Mutations in an antibody Fv designed against an EthD family reductase

The binder covered a surface of helix, strand and adjoining loop on an EthD family reductase from a Syntrophomonadaceae bacterium. All structures were models, and the effect of each change on binding was computed rather than measured. Residues are numbered sequentially along each chain; those marked VH or VL belong to the binder, and all others to the target.

Target sequence: MVKIGSFYPNGEGATFDMKYYCEVYVPLLREWFGEALKKVVVDQGIYGGEPDAPPFFRAMGQFYFDTEEEGVSAYFSNLSKMAVERPNFTNITPIIQISQVIVEE

Starting Fv: VH: EVQLVESGGGLVKPGGSLKLSCAASGFTFSKSLMSWVRQSPEKRLEWVATILPGGDETYYPDSVKGRFTISRDNAKNTLYLQMSSLRSDDTAIYYCTRYNIFSIYLDYWGQGTILTVSS VL: DIVVTQSPKFMSTSAGDRVSITCKARQDIGYDLNWYQQKPGQSPKLLIYRADTRYTGVPDRFTGSGSGTDFTLTISSVQSEDVADYFCQQGQDIQLTFGAGTKLELK

Structure prediction before any mutation:
């Protein structure tokens, strides 16, 4: 099992509409990725190294696939659709990483 | 270090065919998205093909769709471009390029190989 | 296709000058605009990605800015090794498109 992580860095002027992301964007991703998408986890940043420090990431979207090949194919073939939607919930350019799930409990 | 070395360019008459090769080294070729980009004599850059790591998914602009076929041999670390029904406006330098994963920028370009289509 | 229009086509300047090259996308592409440098006799090399992020090894005098439809590449103090063609490229979708290029020369 692998995941494609979208990490939205915090910063001055950064905006992120979590409601739109969860209620509109994630359902669109489920439609576009189809059965390849096995699990979704969405995180909202709380704080960084101490409670008064802003979080390093405003938000994180974690999208799970059975294989690296399925994840890369699903992501790349839907790039245009995702690009069209991104301005609807954020002005942040995400950092994207594919990772292998080593432990899941 | 990443290296991309194109070969197979040459002079071809209109309607002819030619196959380009690109030898890759210094990175995990079998996991990389790869593309061909051409540059006309007027210096215009045009994307002509992209292939996913597995080799099963390919993408082309309308200008070459049906005439060009991108393929790869992951065991030999080699990218190919089969060109057919060549026209004079296919005359260009053809560059082998590597995509950054999940991004749409081309972080490595080969030196290019020249295709000339002329009577 | 997402058309990008680059200007000026040609620029002649003096060493040490500040120069700017613009790229306009026909539609909103967020920050998905990249810049390439092509020195004489060489292949293109990535210079700036995601509108404003310098690629590895790119000098600080190169600055990318803008978002949406209007993007600028600025060279704060032109050096002789900066003589090149510069191209923008939209990175919004699979159908990559490039600007027509800007040739930078020194007087």
């Amino acid at each position: 099992m692998v995941k494609i992580g979208s990490f939205y860095p915090n910063g001055e002027g950064a905006t992120f509409d979590m409601k739109y992301y969860c209620e509109v964007y994630v359902p669109l991703l489920r439609e576009w990725f189809g059965e390849a998408l096995k699990k979704v986890v969405v995180d909202q940043g709380i704080y960084g190294g101490e409670p008064d420090a802003p979080p390093f990431f405003r938000a994180m979207g974690q999208f799970y696939f059975d294989t690296e090949e399925e994840g890369v194919s699903a992501y790349f073939s839907n790039l245009s659709k995702m690009a069209v939607e991104r301005p609807n919930f954020t002005n942040i350019t995400p950092i994207i990483q594919i990772s292998q799930v080593i432990v899941e409990e | 270090e990443v290296q991309l070395v194109e070969s197979g360019g040459g002079l071809v008459k209109p309607g002819g065919s030619l196959k380009l090769s690109c030898a890759a080294s210094g990175f995990t070729f079998s996991k990389s998205l790869m593309s061909w980009v051409r540059q006309s004599p007027e210096k215009r850059l045009e994307w002509v093909a992209t292939i996913l790591p597995g080799g099963d998914e390919t993408y082309y602009p309308d200008s070459v769709k049906g005439r060009f076929t991108i393929s790869r041999d992951n065991a030999k670390n080699t990218l190919y471009l089969q060109m057919s029904s060549l026209r004079s406006d296919d005359t260009a330098i053809y560059y082998c390029t590597r995509y950054n994963i999940f991004s749409i920028y081309l972080d490595y370009w080969g030196q290019g190989t020249i295709l000339t289509v002329s009577s | 296709d997402i058309v990008v229009t680059q200007s000026p086509k040609f620029m002649s300047t003096s060493a040490g000058d500040r120069v700017s090259i613009t790229c306009k996308a026909r539609q909103d592409i967020g920050y998905d605009l990249n810049w390439y440098q092509q020195k004489p006799g060489q292949s293109p090399k990535l210079l700036i990605y995601r509108a404003d992020t310098r690629y590895t090894g790119v000098p600080d005098r190169f600055t990318g800015s803008g978002s949406g439809t209007d993007f600028t590449l600025t060279i704060s103090s032109v050096q002789s090794e900066d003589v090149a063609d510069y191209f923008c490229q939209q990175g919004q979708d699979i159908q990559l498109t490039f600007g027509a290029g800007t040739k930078l020369e020194l007087k």

The starting design, which served as the first lead, surrounded the helical residue F76 with side chains from both chains. VH F102 reached the strand residues, while VH K31 and VL D32 formed salt bridges with E68 and R86, respectively.

With VH L52→F/Y99→R, predicted binding weakened greatly. VH L52 in CDR-H2 had packed against S73 and F76, and VH Y99 in CDR-H3 against F76. The candidate could not be placed reliably on the target, so its contacts offered no explanation.

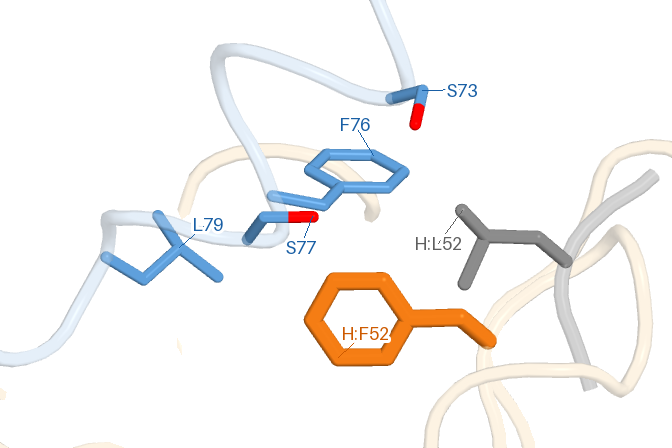
VH L52→F is shown near S73, F76, S77 and L79, with the old side chain in gray, the new in orange and target residues in blue. These views use one predicted model apiece and draw its polar contacts as dashes; a bond that most other predictions lack is treated as absent in the text.

The binder with VL Y31→L was predicted to outbind the current lead and replaced it. The CDR-L1 tyrosine had only grazed N91 and T93, whereas leucine packed against T93 and made a backbone hydrogen bond to it. VL R50 also gained a bond to the T93 backbone, and VH I101 met Y75 and F76. The smaller side chain may have let the Fv settle closer.

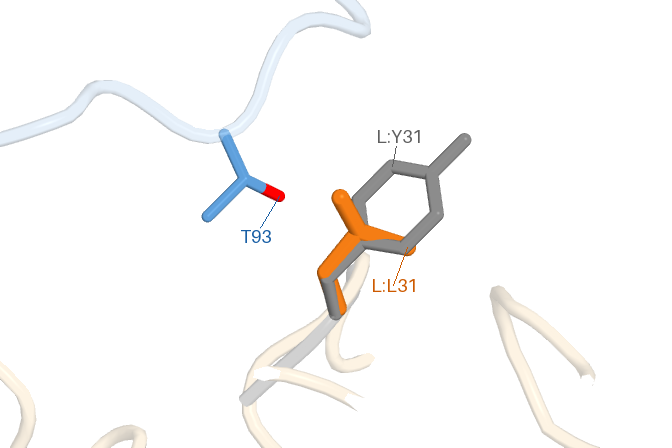
VL Y31→L is shown beside T93, with the old binder superimposed on the new pose.

Carrying VL R50→S/Q92→M, the binder formed a weaker modelled interaction than the current lead. Methionine preserved the CDR-L3 contact with A83, but the short serine in CDR-L2 lost arginine's bond to the T93 backbone and its packing on I95. New bonds from VH E57 and VH Y59 to S77 apparently did not compensate.

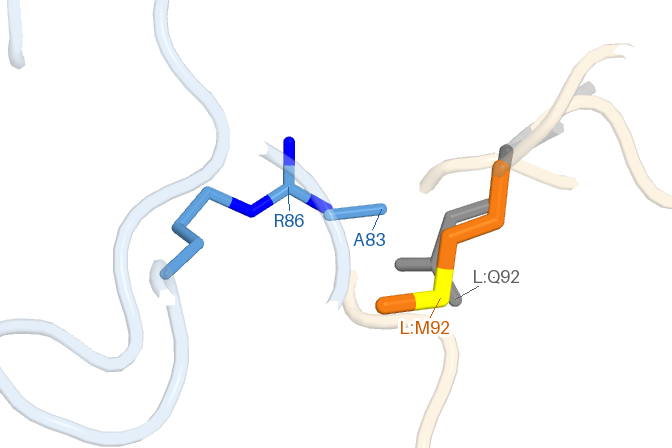
VL Q92→M is shown with A83 and R86.

The VH Y99→R/I104→N complex was predicted to be tighter, and this candidate became the current lead. Arginine still lay against F76, while asparagine only brushed F76 and L79, giving up isoleucine's packing on the latter. VH F102 picked up Q97. These contacts did not clearly explain the gain, but arginine's acceptability here cast suspicion on VH L52→F in the first candidate.

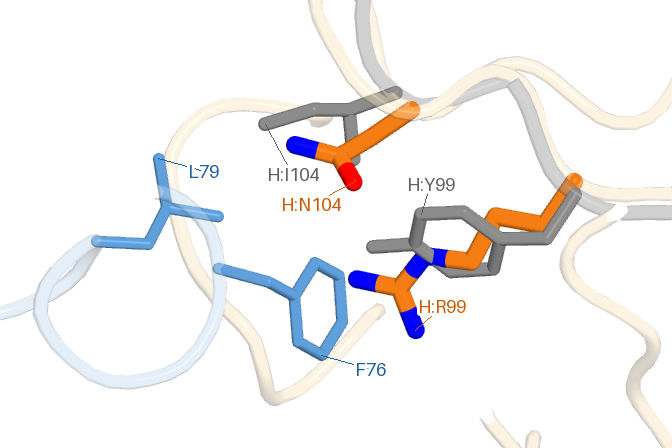
VH Y99→R/I104→N is shown with F76 and L79.

Overall, VH I101→V/VL I94→K pushed predicted binding downward. In CDR-H3, valine touched F76 in place of V72 and Y75. In CDR-L3, lysine kept F76 and bonded to the S77 backbone but lost L79, while VL D93 lost its bond to S80. A charged side chain may have suited this hydrophobic patch poorly.

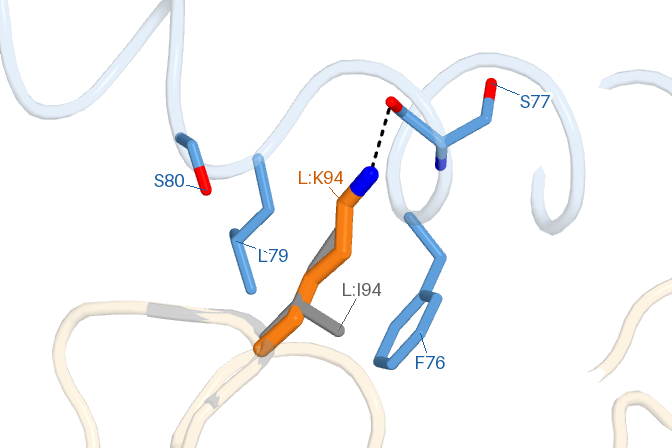
VL I94→K is shown with F76, S77, L79 and S80.

With VH I101→V/S103→L, predicted binding improved, and both mutations were carried forward. Valine again shifted from V72 and Y75 to F76, and neither residue at VH 103 made a steady target contact. The contacts left the gain unexplained, although the result suggested that lysine had been the previous candidate's liability.

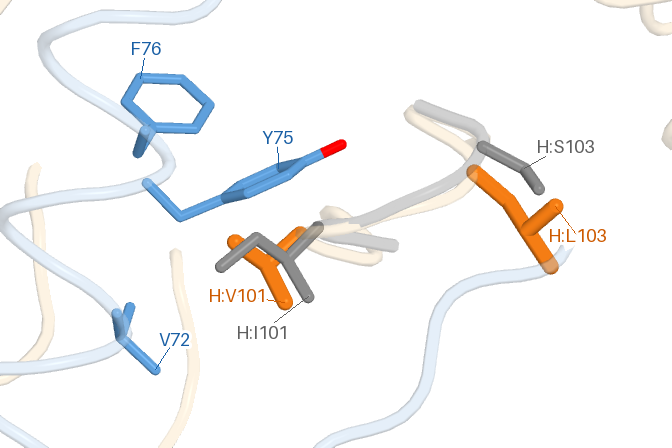
VH I101→V/S103→L is shown with V72, Y75 and F76.

The binder with VH L52→I/F102→L fell far below the current lead in predicted binding. Isoleucine, which branches nearer the backbone than leucine, lost F76 and scarcely reached S73. At VH 102, leucine kept Y75, I96, Q97 and I98 but missed I4. Packing thus thinned on both helix and strands, and either loss could have mattered.

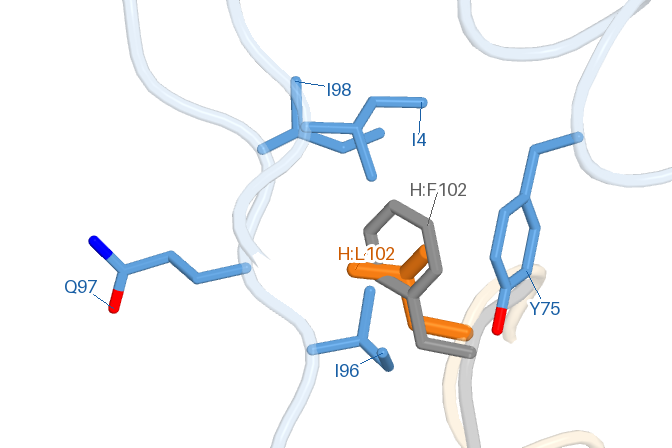
VH F102→L is shown with I4, Y75, I96, Q97 and I98.

Carrying VL L33→F/Q92→Y, the binder formed a stronger modelled interaction and became the current lead. Glutamine had packed only on A83; tyrosine also bonded to its backbone and lay against R86, a residue well suited to an aromatic partner. This was a plausible source of the gain, although VL 33, which made no steady target contact before or after, may have contributed indirectly.

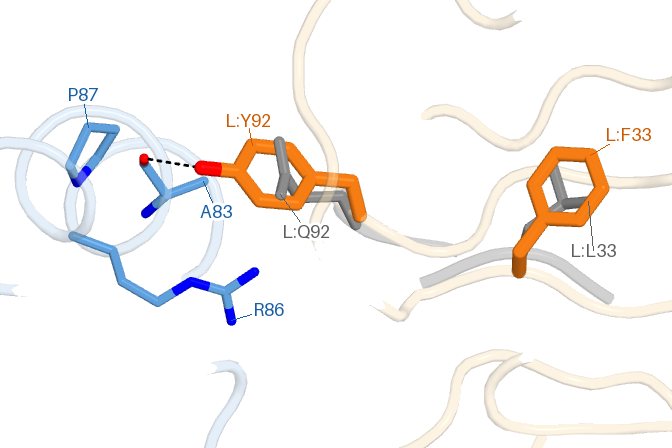
VL L33→F/Q92→Y is shown with A83, R86 and P87.

The VH L33→I/Y59→G complex was predicted to be far weaker than that of the current lead. Isoleucine in CDR-H1 still met F76, but glycine removed the CDR-H2 ring that had packed against it. VH V101 also lost F76, and VL I94 lost L79, suggesting that the enclosure around the helix had loosened.

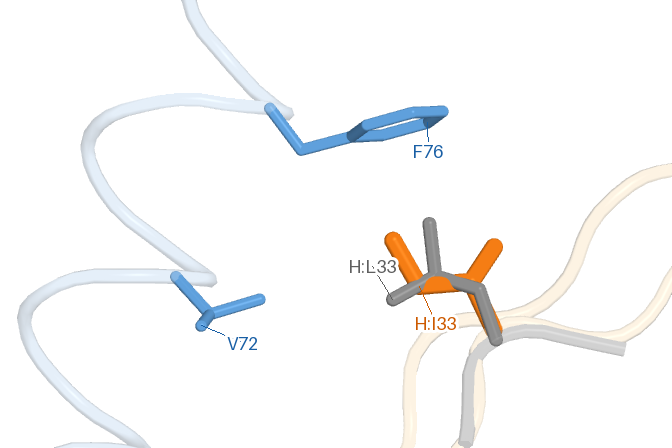
VH L33→I is shown with V72 and F76.

In essence, VH L52→F/VL D93→S drove predicted binding sharply downward. Phenylalanine retained S73 and F76, but VH T50 lost F76 and VL Y92 lost R86. Serine gave up the CDR-L3 aspartate's hydrogen bond and packing with S80. This second large decline involving VH L52→F suggested that the ring was too bulky, though the lost S80 bond could also have counted.

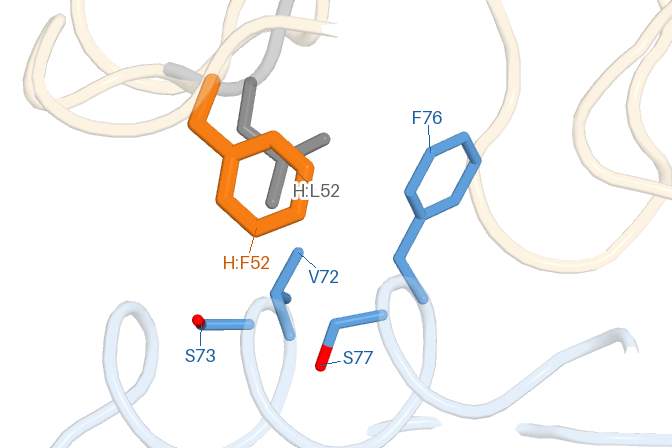
VH L52→F is shown with V72, S73, F76 and S77.

With VH R99→Y/VL Y92→N, predicted binding weakened. The restored VH tyrosine packed on F76, as arginine had, but asparagine lost the A83 backbone bond and only skimmed A83 and R86. VH F102 also lost Q97. The smaller amide probably could not replace the ring, although the reversion may have shared the cost.

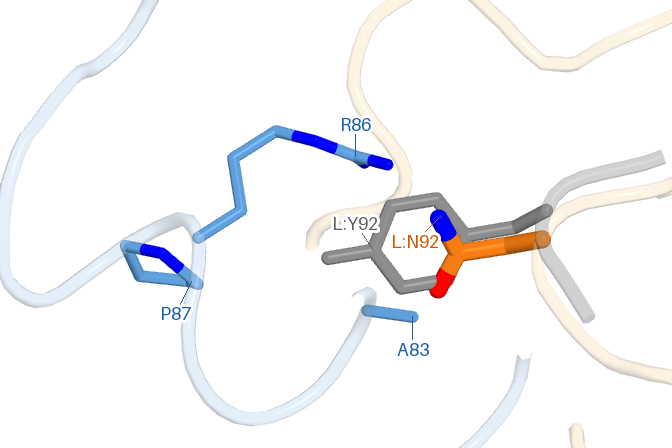
VL Y92→N is shown with A83, R86 and P87.

The binder with VH F102→M/VL Y92→V was predicted to underperform the current lead. Methionine kept I4, Y75, I96 and I98 but lost Q97, while valine made only glancing contact with L79, A83 and R86 and lacked the backbone bond. Hydrophobic character alone seemed insufficient to replace this pair of rings.

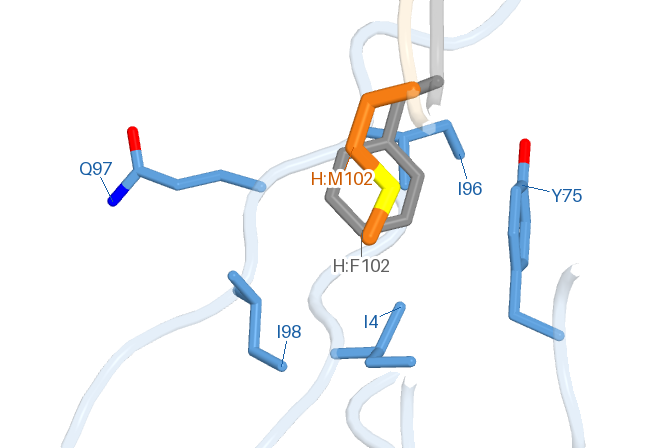
VH F102→M is shown with I4, Y75, I96, Q97 and I98.

Carrying VH L33→M/F102→Y, the binder formed a weaker modelled interaction than the current lead. Methionine maintained the F76 contact, and tyrosine kept phenylalanine's partners except Q97. The contacts changed little, but the added hydroxyl may have been unwelcome in a largely nonpolar site.

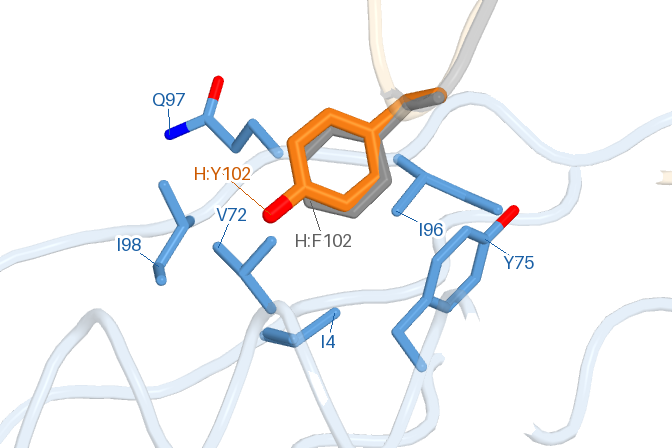
VH F102→Y is shown with I4, V72, Y75, I96, Q97 and I98.

The VL D32→K/I94→Y complex was predicted to be much weaker than that of the current lead. Lysine abolished the CDR-L1 salt bridge, putting a positive charge near R86 and packing on T93 instead. Tyrosine kept F76 but lost L79, as lysine had at that position. VL Y92 lost R86 and VL D93 its bond to S80, consistent with a wider disturbance along the helix.

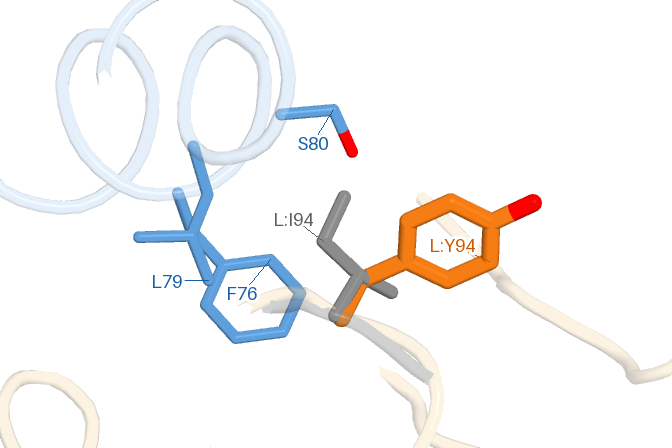
VL I94→Y is shown with F76, L79 and S80.

On balance, VH E57→I/Y59→F left predicted binding about the same, and the current lead was retained. Isoleucine lost the CDR-H2 glutamate's hydrogen bond to S73, while phenylalanine kept F76 and added S77. That bond and the tyrosine hydroxyl appeared dispensable, unless the two mutations offset each other.

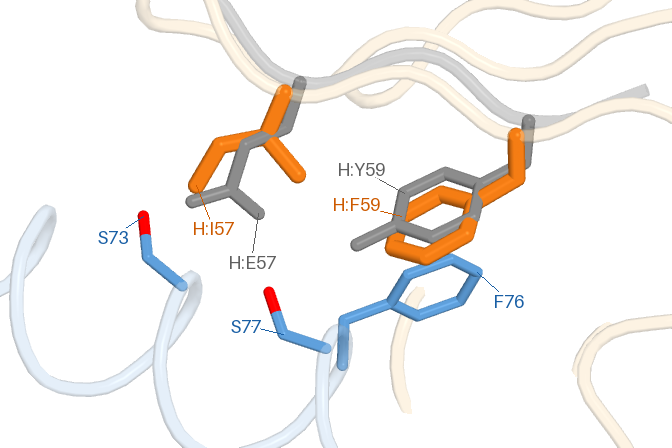
VH E57→I/Y59→F is shown with S73, F76 and S77.

With VL L31→M/R50→K, predicted binding weakened. Methionine reproduced leucine's contacts with T93. Lysine bonded to the backbone of P94 rather than T93 and lost the packing on I95. As with the earlier serine, this suggested a role for arginine's long, flat-ended side chain, which positive charge alone did not fill.

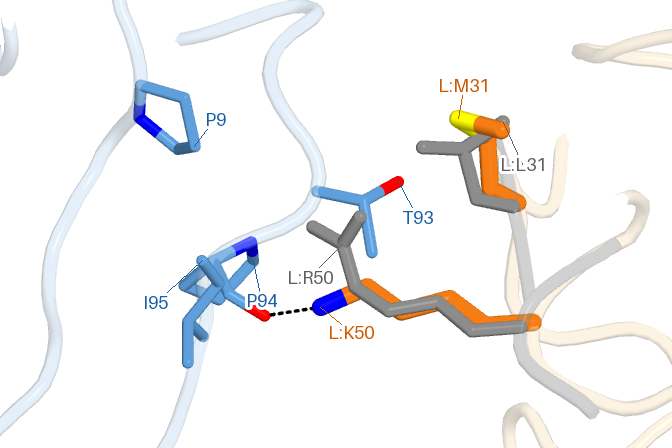
VL L31→M/R50→K is shown with P9, T93, P94 and I95.

The binder with VH F102→V/VL Y92→G was predicted to bind less well than the current lead. Valine retained only Y75 and I96, and glycine lost R86 and the A83 backbone bond. Both probably left surface uncovered, though the contacts did not explain why the decline was milder than with VH L52→I/F102→L.

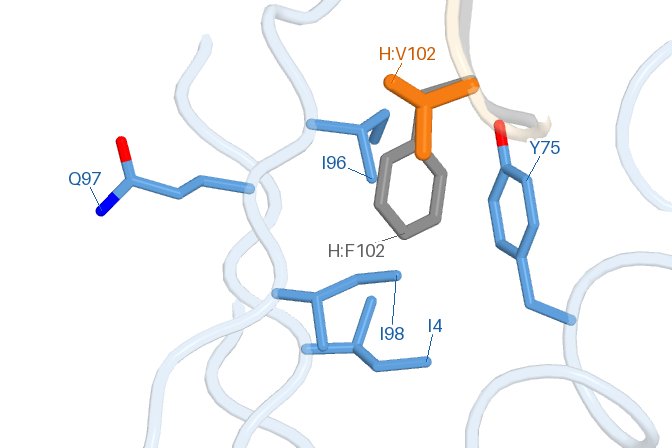
VH F102→V is shown with I4, Y75, I96, Q97 and I98.

Carrying VH L33→I/F102→L, the binder formed a far weaker modelled interaction than the current lead. Isoleucine kept F76, leucine again missed I4, and VL D93 lost its bond to S80. Each mutation had already appeared in another large decline, so both were suspect, but neither was tested alone.

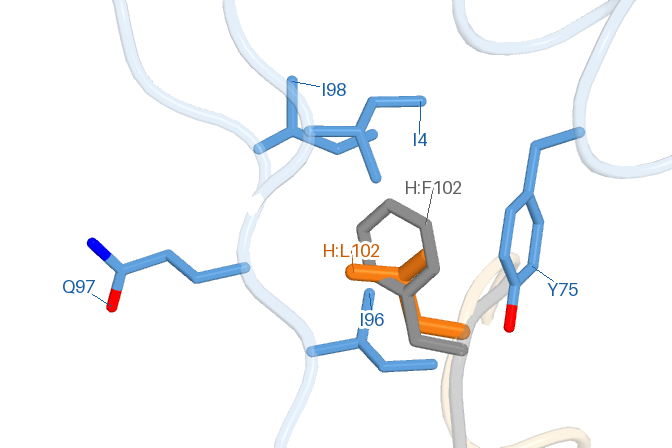
VH F102→L is shown with I4, Y75, I96, Q97 and I98.

The best design was therefore the lead established by VL L33→F/Q92→Y, which also carried VL Y31→L and VH Y99→R/I101→V/S103→L/I104→N. Its interface was modelled with confidence, and its predicted binding far exceeded that of the starting design.

Final Fv: VH: EVQLVESGGGLVKPGGSLKLSCAASGFTFSKSLMSWVRQSPEKRLEWVATILPGGDETYYPDSVKGRFTISRDNAKNTLYLQMSSLRSDDTAIYYCTRRNVFLNYLDYWGQGTILTVSS VL: DIVVTQSPKFMSTSAGDRVSITCKARQDIGLDFNWYQQKPGQSPKLLIYRADTRYTGVPDRFTGSGSGTDFTLTISSVQSEDVADYFCQQGYDIQLTFGAGTKLELK

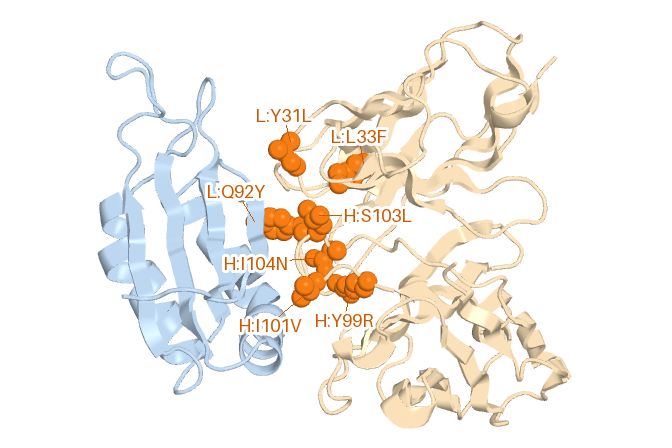
The whole final complex is shown with the target in pale blue, the binder in pale orange and side chains that differ from the start as orange spheres.

Most mutations came in pairs, so individual preferences remained inferences. The predictions favored a close enclosure of F76, with leucines at VH 33 and VH 52, an aromatic ring at VH 59, arginine at VH 99, valine at VH 101 and isoleucine at VL 94, which also reached L79. They favored phenylalanine at VH 102 to span Y75 and the strand surface. Along the helix, they favored tyrosine at VL 92 against A83 and R86, with aspartates at VL 32 and VL 93 for R86 and S80. Near T93 and I95, leucine at VL 31 and arginine at VL 50 were preferred.

The changes to avoid, on these predictions, were added bulk at VH 52, isoleucine at VH 33 or VH 52, loss of the rings at VH 59, VH 102 or VL 92, lysine or tyrosine at VL 94, and positive charge facing R86. Overall, the models favored closely fitted hydrophobic and aromatic side chains at the center, bordered by hydrogen bonds to the target backbone and complementary charges.